Designing a nanobody against Psb28

The target is Psb28, a cyanobacterial protein associated with photosystem II.

Target sequence: MSEIKPKIEFLNGVEEQLSNVKLRQGKESGLRNIVLVFDHLNAINLMNSFTKGTKGTLQLTDSEGKIAVTPSSIKVRFGGDDGDDLEGVTCQIDIDQEEQWERMMRFLHRYADANGMAYQEK

Starting nanobody: EVQLVESGGGTVQPGGSLRLSCEVSGTTSRIKSLGWDRQAPGKQRELVATISSGGITNYADSVKGRFAISRDKDKNTVYLEMNNLKPEDTAVYYCDVLRNYGSRNIFIESWGQGTQVTVSS

Predicted starting complex, target first:
Amino acid sequence: MSEIKPKIEFLNGVEEQLSNVKLRQGKESGLRNIVLVFDHLNAINLMNSFTKGTKGTLQLTDSEGKIAVTPSSIKVRFGGDDGDDLEGVTCQIDIDQEEQWERMMRFLHRYADANGMAYQEK
Amino acid sequence: EVQLVESGGGTVQPGGSLRLSCEVSGTTSRIKSLGWDRQAPGKQRELVATISSGGITNYADSVKGRFAISRDKDKNTVYLEMNNLKPEDTAVYYCDVLRNYGSRNIFIESWGQGTQVTVSS
Repeated sequence: MSEIKPKIEFLNGVEEQLSNVKLRQGKESGLRNIVLVFDHLNAINLMNSFTKGTKGTLQLTDSEGKIAVTPSSIKVRFGGDDGDDLEGVTCQIDIDQEEQWERMMRFLHRYADANGMAYQEK
Repeated sequence: EVQLVESGGGTVQPGGSLRLSCEVSGTTSRIKSLGWDRQAPGKQRELVATISSGGITNYADSVKGRFAISRDKDKNTVYLEMNNLKPEDTAVYYCDVLRNYGSRNIFIESWGQGTQVTVSS
């Protein structure tokens, strides 16, 4: 059986490299969200169009299948000589169900293992 | 899994002082920073102060010189000493813990129920 490497795409066929993830939770309120940080985007031209006129769907794929989410917040960072080159994106995904939270955690764990982000056991 | 218990809030007059405490228990290894956020009614939650595992502190501009964050590493307790309090400091203050979660690049941020600070004349 082939091993399916976890991947993250804004545009089908264009894999992005996740730089950091923050899982956020309020212990009393039960509020949960996930913040994905991409320091560089491979789909950079489409992200400019994405932020100006359309709402994008982020697709997360692993051995369990696909997760399609629309971030509740997308923050873009620009750079370059004139400050108009899209450099990176931070996406927030709101989670309101325990099953969705657990599925996202399984995906992120697999992604980390496959991409050298894994925490070494001690 | 961490548990967070904030305490020390209350009502004071302008110019007064309060000391907030946060006890952090459970899985306390790999803590990267501890800190305090606050949220006033109708406003967005804002960072107040942080202290890193290495002892480096950071403060919001609005509280520099008036607030001091400290940590007792033996008890996993973080304190916020608030001096010269102003009405704009009125908010619910949340203890905020950031730690690694299964990866050097995956973090989990948790906060408690908060403690109310009210500064009124």

The site centres on a target strand carrying V21, K22, L23, R24 and Q25, near a helix containing L108 and a loop containing M117 and Y119. The nanobody's CDR3 loop begins by pairing with that strand, backbone to backbone. Numbering is sequential along each chain rather than by an antibody scheme, and mutations are always in the binder. Every structure and outcome here is computed, not measured.

1. Problem: Is L98F+N105P+F107S predicted to outperform the starting design, our first running best? Solution: No, it is predicted to do far worse, and is dropped. Originally, binder L98 and F107 rest against target K22, while binder N105 and F107 pair with the strand. The variant has no reliable pose. Proline lacks an amide hydrogen and may disrupt that pairing, though the other mutations could contribute.

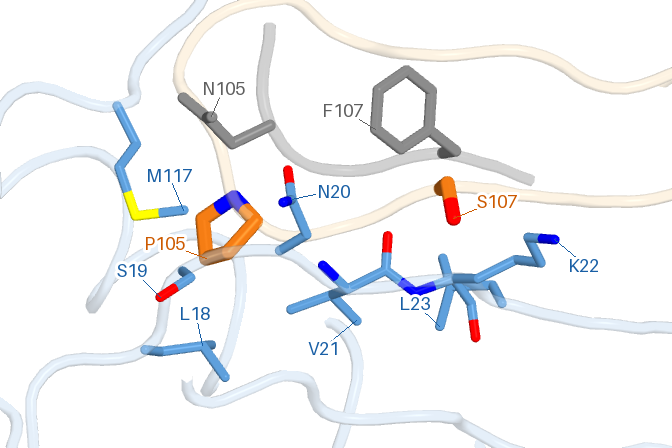
N105P+F107S laid onto the earlier pose near target N20, V21 and K22, with old side chains gray, new ones orange and target residues blue. Each close-up shows one of several predicted models, with close polar atoms joined by dashes; some don't hold up in repeat predictions, and the text doesn't count them.

2. Problem: Does N105G+I108W+S110Y hurt or help predicted binding? Solution: It helps, and becomes the running best. Binder G105 gives up contacts with target N20 and M117 but keeps the backbone bond to V21. Binder W108 retains target L23 and also reaches target W101. Binder Y110 trades a hydrogen bond to target Q25 for packing against it, still touching K27. The larger aromatic rings plausibly bury more surface, but no mutation can be credited alone.

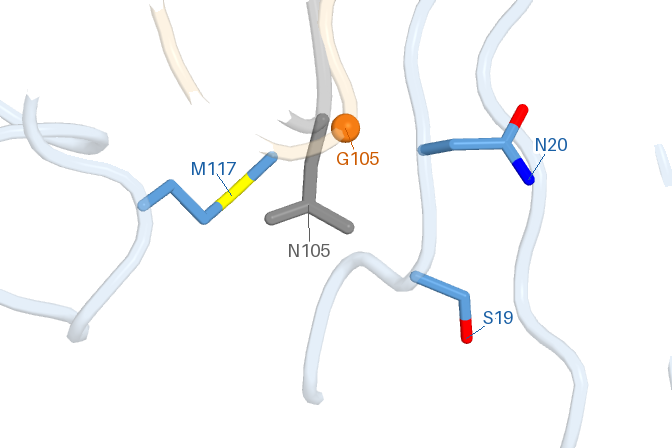
N105G beside target S19, N20 and M117.

3. Problem: Is R30K+F107H worth making? Solution: Probably not; predicted binding falls sharply, so the running best stands. Binder position 30 has no lasting contact either way. Binder H107 keeps the backbone bonds to target V21 and L23 and adds a hydrogen bond to N20. However, the pose shifts, and binder V2 loses its bond to target K27. An extra polar contact need not improve the whole interface.

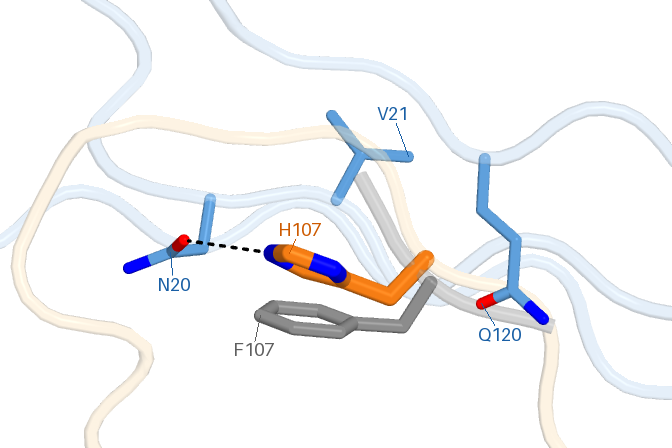
F107H beside target N20, V21 and Q120.

4. Problem: How does D96S+S103R+I106T look for binding? Solution: Poor, with a large predicted loss, and it is set aside. Binder R103 newly lies against target H109, A112, A118 and Y119, while S96 loses a glancing contact with target R24. Binder T106 keeps target V21 but loses L23. Threonine is smaller and more polar than isoleucine, so it probably suits this hydrophobic patch less well.

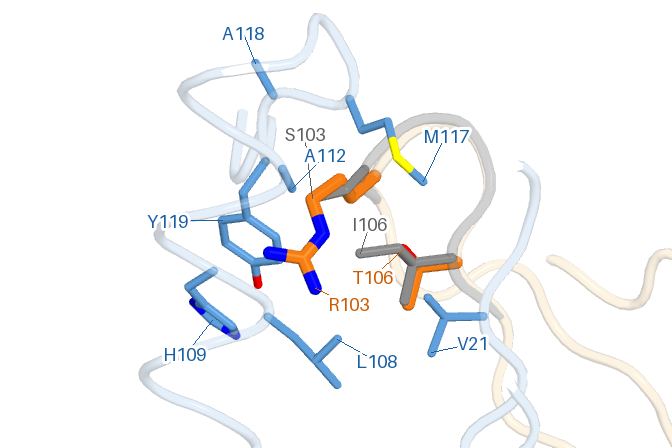
I106T+S103R near target V21, H109, A112 and Y119.

5. Problem: What is the verdict on R99E+E109D: help, hindrance or neither? Solution: A help, by prediction, and both mutations carry forward. Binder D109 keeps glutamate's salt bridge to target R24 and backbone bonds to L23 and Q25. Binder position 99 makes no stable contact before or after. The contacts do not explain the gain, although replacing a positive charge with a negative one may suit this lysine- and arginine-bearing site.

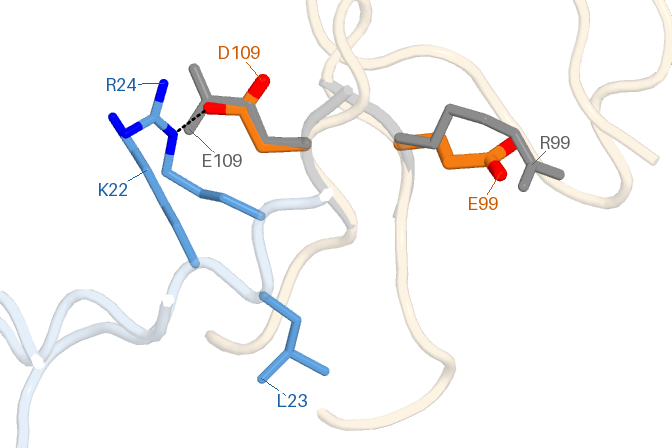
E109D+R99E near target K22, L23 and R24.

6. Problem: Assume G102A+F107E+W108V is introduced. Is binding predicted to drop? Solution: Yes, steeply, and the running best remains. Beforehand, binder G102 grazes target Y119 and Q120, binder F107 lies against target N20, and binder W108 covers target L23 and W101. No dependable pose emerges afterwards. Exchanging aromatic rings for an acid and a small valine may remove too much packing.

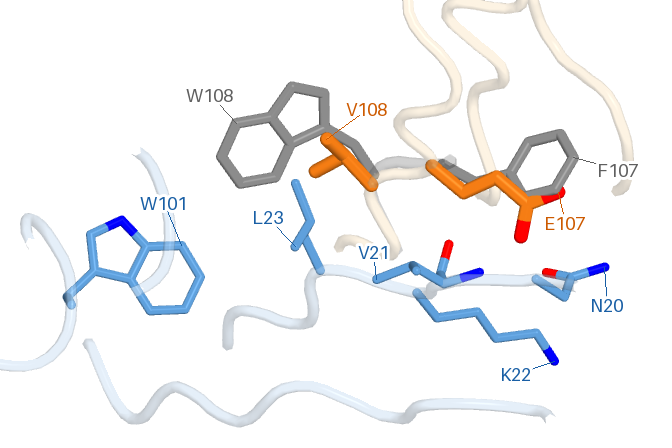
F107E+W108V laid onto the earlier pose near target N20, L23 and W101.

7. Problem: Is it fair to say that Y101N+R104V+G105S beats the running best? Solution: No, it is predicted to fall far short, and is discarded. Binder N101 loses tyrosine's contacts with target L23, M105 and H109. Binder V104 leaves target M117 for A118, Y119 and Q120, while binder S105 adds a backbone bond to target A118. The pose shifts, and the new loop contacts apparently fail to compensate for those lost.

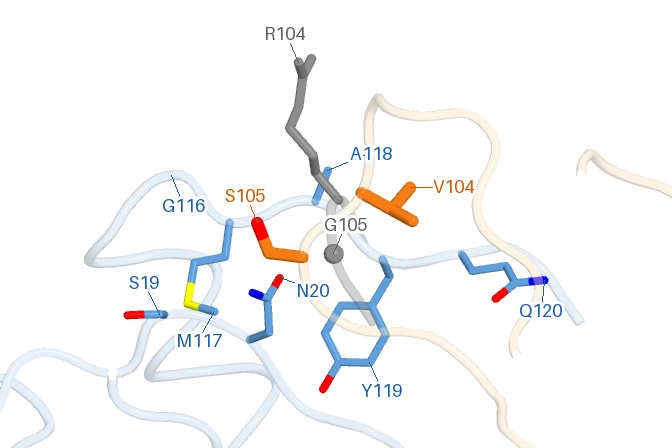
G105S+R104V near target M117, A118, Y119 and Q120.

8. Problem: Would R104I+I106V+W108M hurt or help? Solution: It is predicted to hurt badly, and is not kept. In the running best, binder R104 bonds to target M117's backbone, binder I106 touches target V21, L23 and M117, and binder W108 meets target L23 and W101. The variant cannot be placed confidently. All the replacements are hydrophobic, which suggests that size and shape matter too.

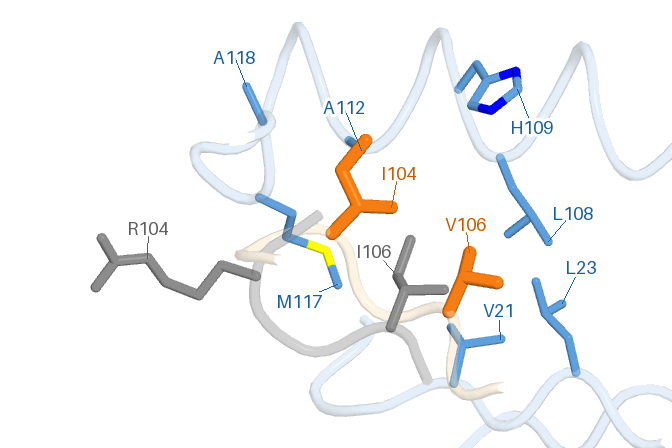
I106V+R104I laid onto the earlier pose near target V21, L23 and M117.

9. Problem: Is N100T+S103T+D109E worth trying? Solution: Probably, yes. A gain is predicted, making this the running best. Binder position 100 still has no settled contact, T103 only brushes target N20, and the restored binder E109 keeps aspartate's contacts. The pose shifts, however: binder D96 forms a salt bridge with target R24, binder R104 bonds to target L18's backbone, and binder Y101 leaves target L23, M105 and H109 for Q120. The benefit may therefore be indirect, through reseating CDR3.

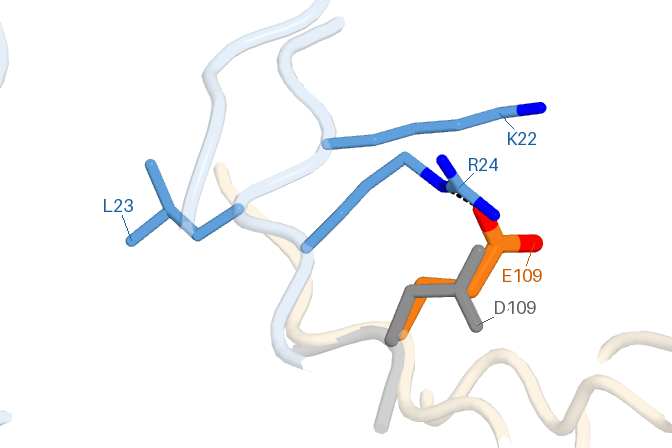
D109E beside target K22, L23 and R24.

10. Problem: How are the prospects for Y101H+R104L? Solution: Poor; modelled binding deteriorates greatly, so round 9's design stays. Binder H101 hydrogen-bonds to target Q120 but loses Y119. Binder L104 still touches target M117, but lacks arginine's hydrogen bonds to the backbone of target L18, S19 and N115, which a leucine side chain cannot make. Binder D96 also loses its salt bridge to target R24.

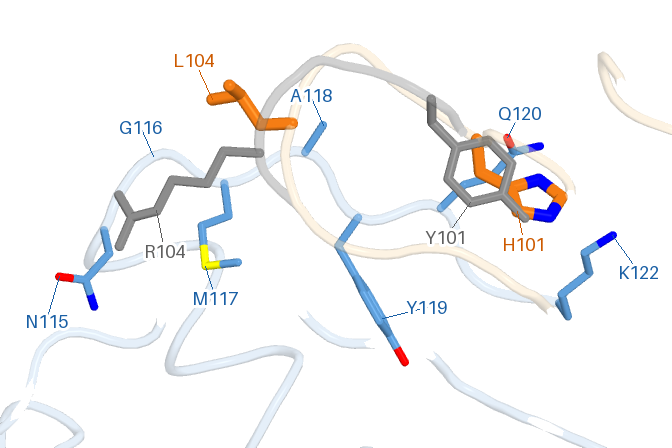
R104L+Y101H near target N115, M117, Y119 and Q120.

11. Problem: Is S29G+E99M+R104S a help, a hindrance or neither? Solution: A predicted hindrance, and it is left behind. Binder G29 loses a faint contact with target Q120, and neutral M99 loses glutamate's salt bridge to target K122. Binder S104, probably too short to replace arginine's hydrogen bonds, only skims target A112, M117 and A118. As the pose shifts, binder D37 and D96 lose their salt bridges to target R24.

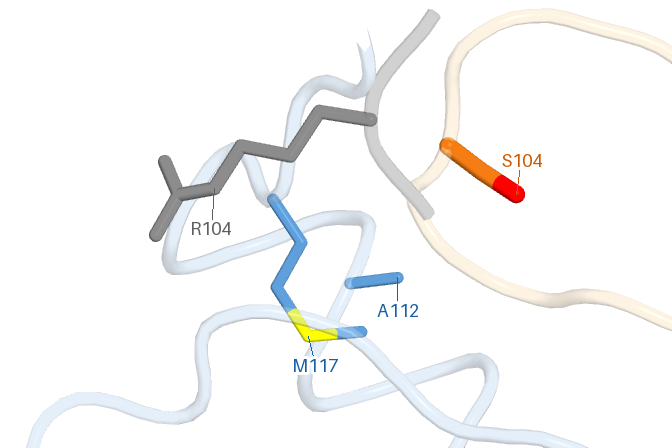
R104S near target A112 and M117, with the old binder laid onto the new pose.

12. Problem: Suppose S29K+R104L+F107P is made. Does predicted binding drop? Solution: Yes, heavily, leaving the running best in place. Binder K29 finds no steady partner, and L104 abandons arginine's hydrogen bonds to rest on target M105 and H109. Binder P107 touches target K22 and keeps the backbone bond to L23, but loses that to V21, consistent with proline's missing amide hydrogen. In the shifted pose, binder G105 also unpairs from the strand.

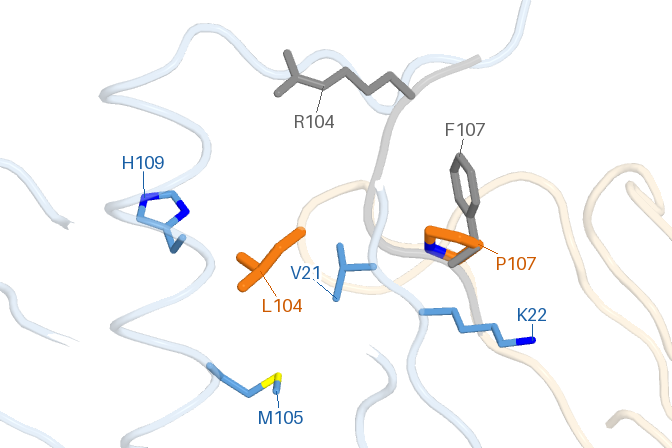
R104L+F107P near target V21, K22, M105 and H109, with the old binder laid onto the new pose.

13. Problem: Does Y101E+T103L+R104Y outperform the running best? Solution: No, it is predicted to underperform, and is not adopted. Binder E101 leaves target Y119 and Q120 to hydrogen-bond with target H109, and binder L103 settles against target H109 and Y119. Binder Y104 lies on target M117 and Q120 without arginine's hydrogen bonds. The new packing seems insufficient to offset that loss and a broken salt bridge between binder D96 and target R24.

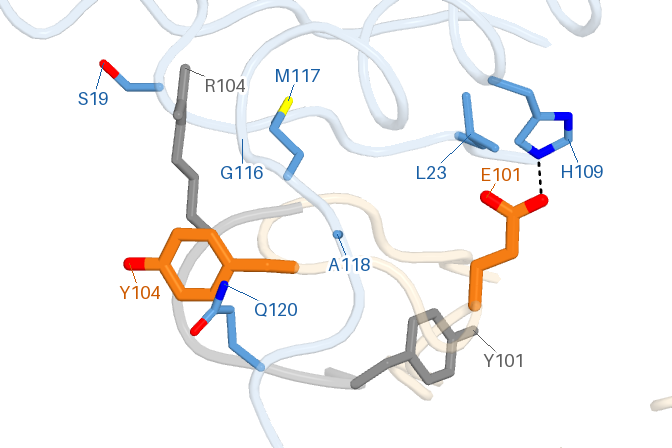
R104Y+Y101E near target H109, M117 and Q120.

14. Problem: Does S29R+Y101F+R104F hurt or help the modelled interaction? Solution: It hurts greatly, and the running best holds. Binder R29 now presses on target Q120, while binder F101 keeps Q120 but loses target Y119. Binder F104 touches target S19 and M117 and preserves the backbone bond to A118. Its ring cannot donate arginine's side-chain hydrogen bonds, a likely cost, and binder D96 again parts from target R24.

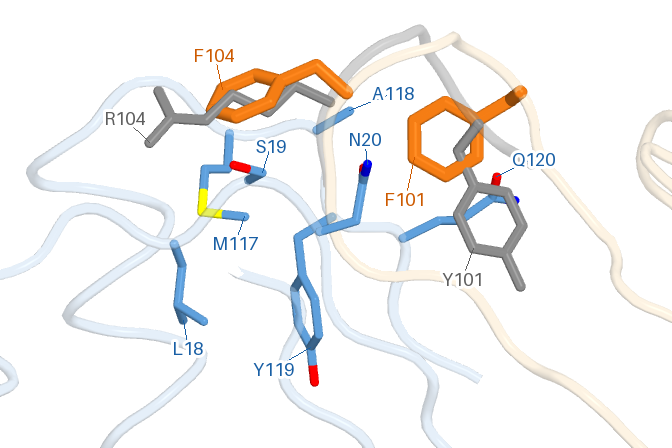
R104F+Y101F near target S19, M117, A118 and Q120.

15. Problem: Is R104Y+F107Y worthwhile? Solution: Probably not; binding is predicted to fall, so neither mutation is kept. Binder Y107 makes the same backbone bonds to target V21 and L23 as phenylalanine. Binder Y104 loses arginine's hydrogen bonds and scarcely reaches target M117, and binder D96 releases target R24. The contacts point toward position 104, although the pair is not tested separately.

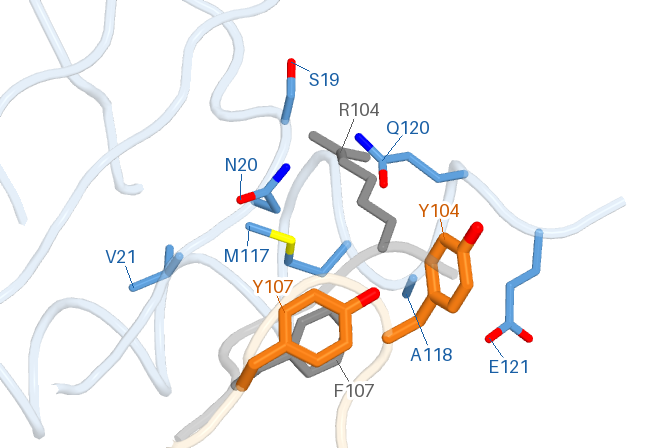
R104Y+F107Y near target V21, M117 and A118.

16. Problem: How does T103S+I106D+F107M look? Solution: Poor, with a large predicted decline, and it goes no further. Binder S103 has no lasting contact. Binder I106 had nestled among target V21, L23, L108, A112 and Y119, but D106 instead meets target V69 and T70 in a different pose. Binder M107 pairs with target A68 rather than V21 and L23. The cost of burying a charge in the hydrophobic patch could explain the move.

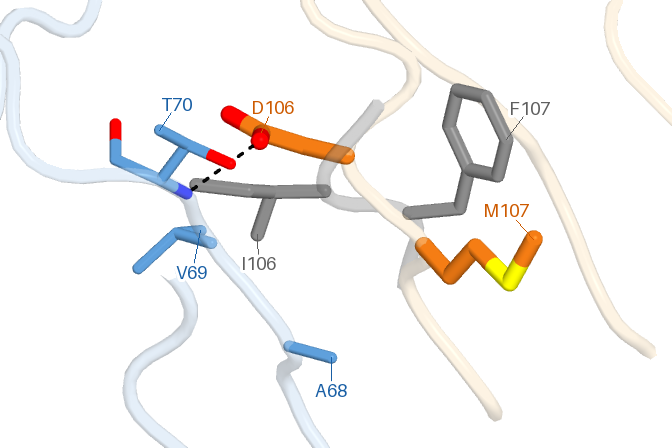
I106D+F107M near target A68, V69 and T70, with the old binder laid onto the new pose.

17. Problem: What is your verdict on I106L+F107I? Solution: A major hindrance, by prediction, so the running best is unchanged. Binder I106 had filled the patch around target V21 and L23, with F107 pairing alongside, but the variant yields no trustworthy pose. Both positions stay hydrophobic, so altered branching or the missing ring may be responsible.

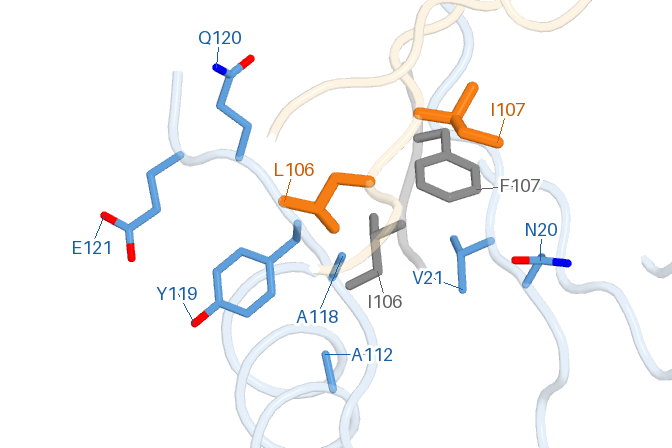
I106L+F107I laid onto the earlier pose near target N20, V21, A112 and Y119.

18. Problem: Assume D96Y+R104L+I106V is introduced. Is binding expected to drop? Solution: Yes, markedly, and the variant is dropped. Its placement is too uncertain to read new contacts. It removes the binder acid that pairs with target R24 and the arginine that bonds to target L18, S19 and N115, and shortens the side chain facing target V21 and L23. Any of these could contribute.

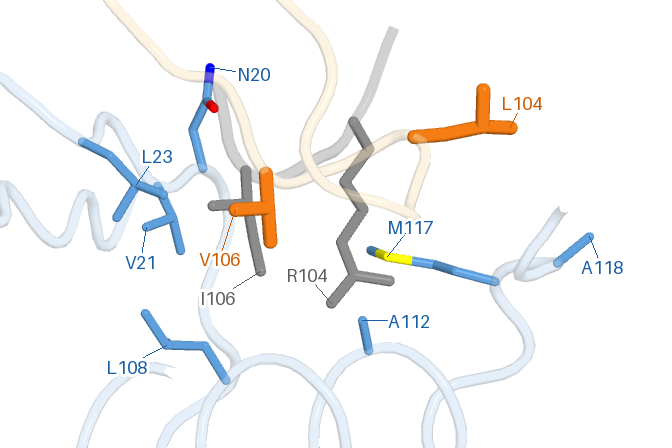
I106V+R104L near target V21, L23, L108 and M117.

The best design overall comes from round 9. It carries R99E+N100T+S103T+N105G+I108W+S110Y, has a confidently modelled interface, and is predicted to bind far better than the start.

Final nanobody: EVQLVESGGGTVQPGGSLRLSCEVSGTTSRIKSLGWDRQAPGKQRELVATISSGGITNYADSVKGRFAISRDKDKNTVYLEMNNLKPEDTAVYYCDVLETYGTRGIFWEYWGQGTQVTVSS

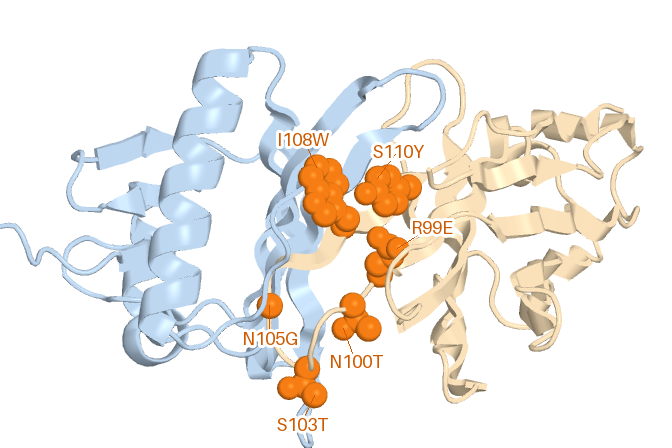
The whole final complex, with the target pale blue, the binder pale orange and side chains that differ from the start as orange spheres.

The predictions favor a binder whose G105, F107, E109 and W111 pair backbones with the target from V21 to K27. They favor isoleucine at binder 106 for the hydrophobic patch of target V21, L23, L108 and A112, and arginine at binder 104 to reach the backbone of target L18, S19 and N115. Aromatic side chains suit binder 101, 107, 108 and 110, with W108 against target L23 and W101. Acids at binder 37, 96 and 109 meet target R24, with either aspartate or glutamate serving at 109, and binder E99 meets target K122.

The predictions disfavor proline in the paired stretch, a polar or charged side chain at binder 106, and even conservative replacements of binder R104, I106 or F107. Because mutations always come in groups here, these preferences are inferred from recurring patterns rather than isolated effects.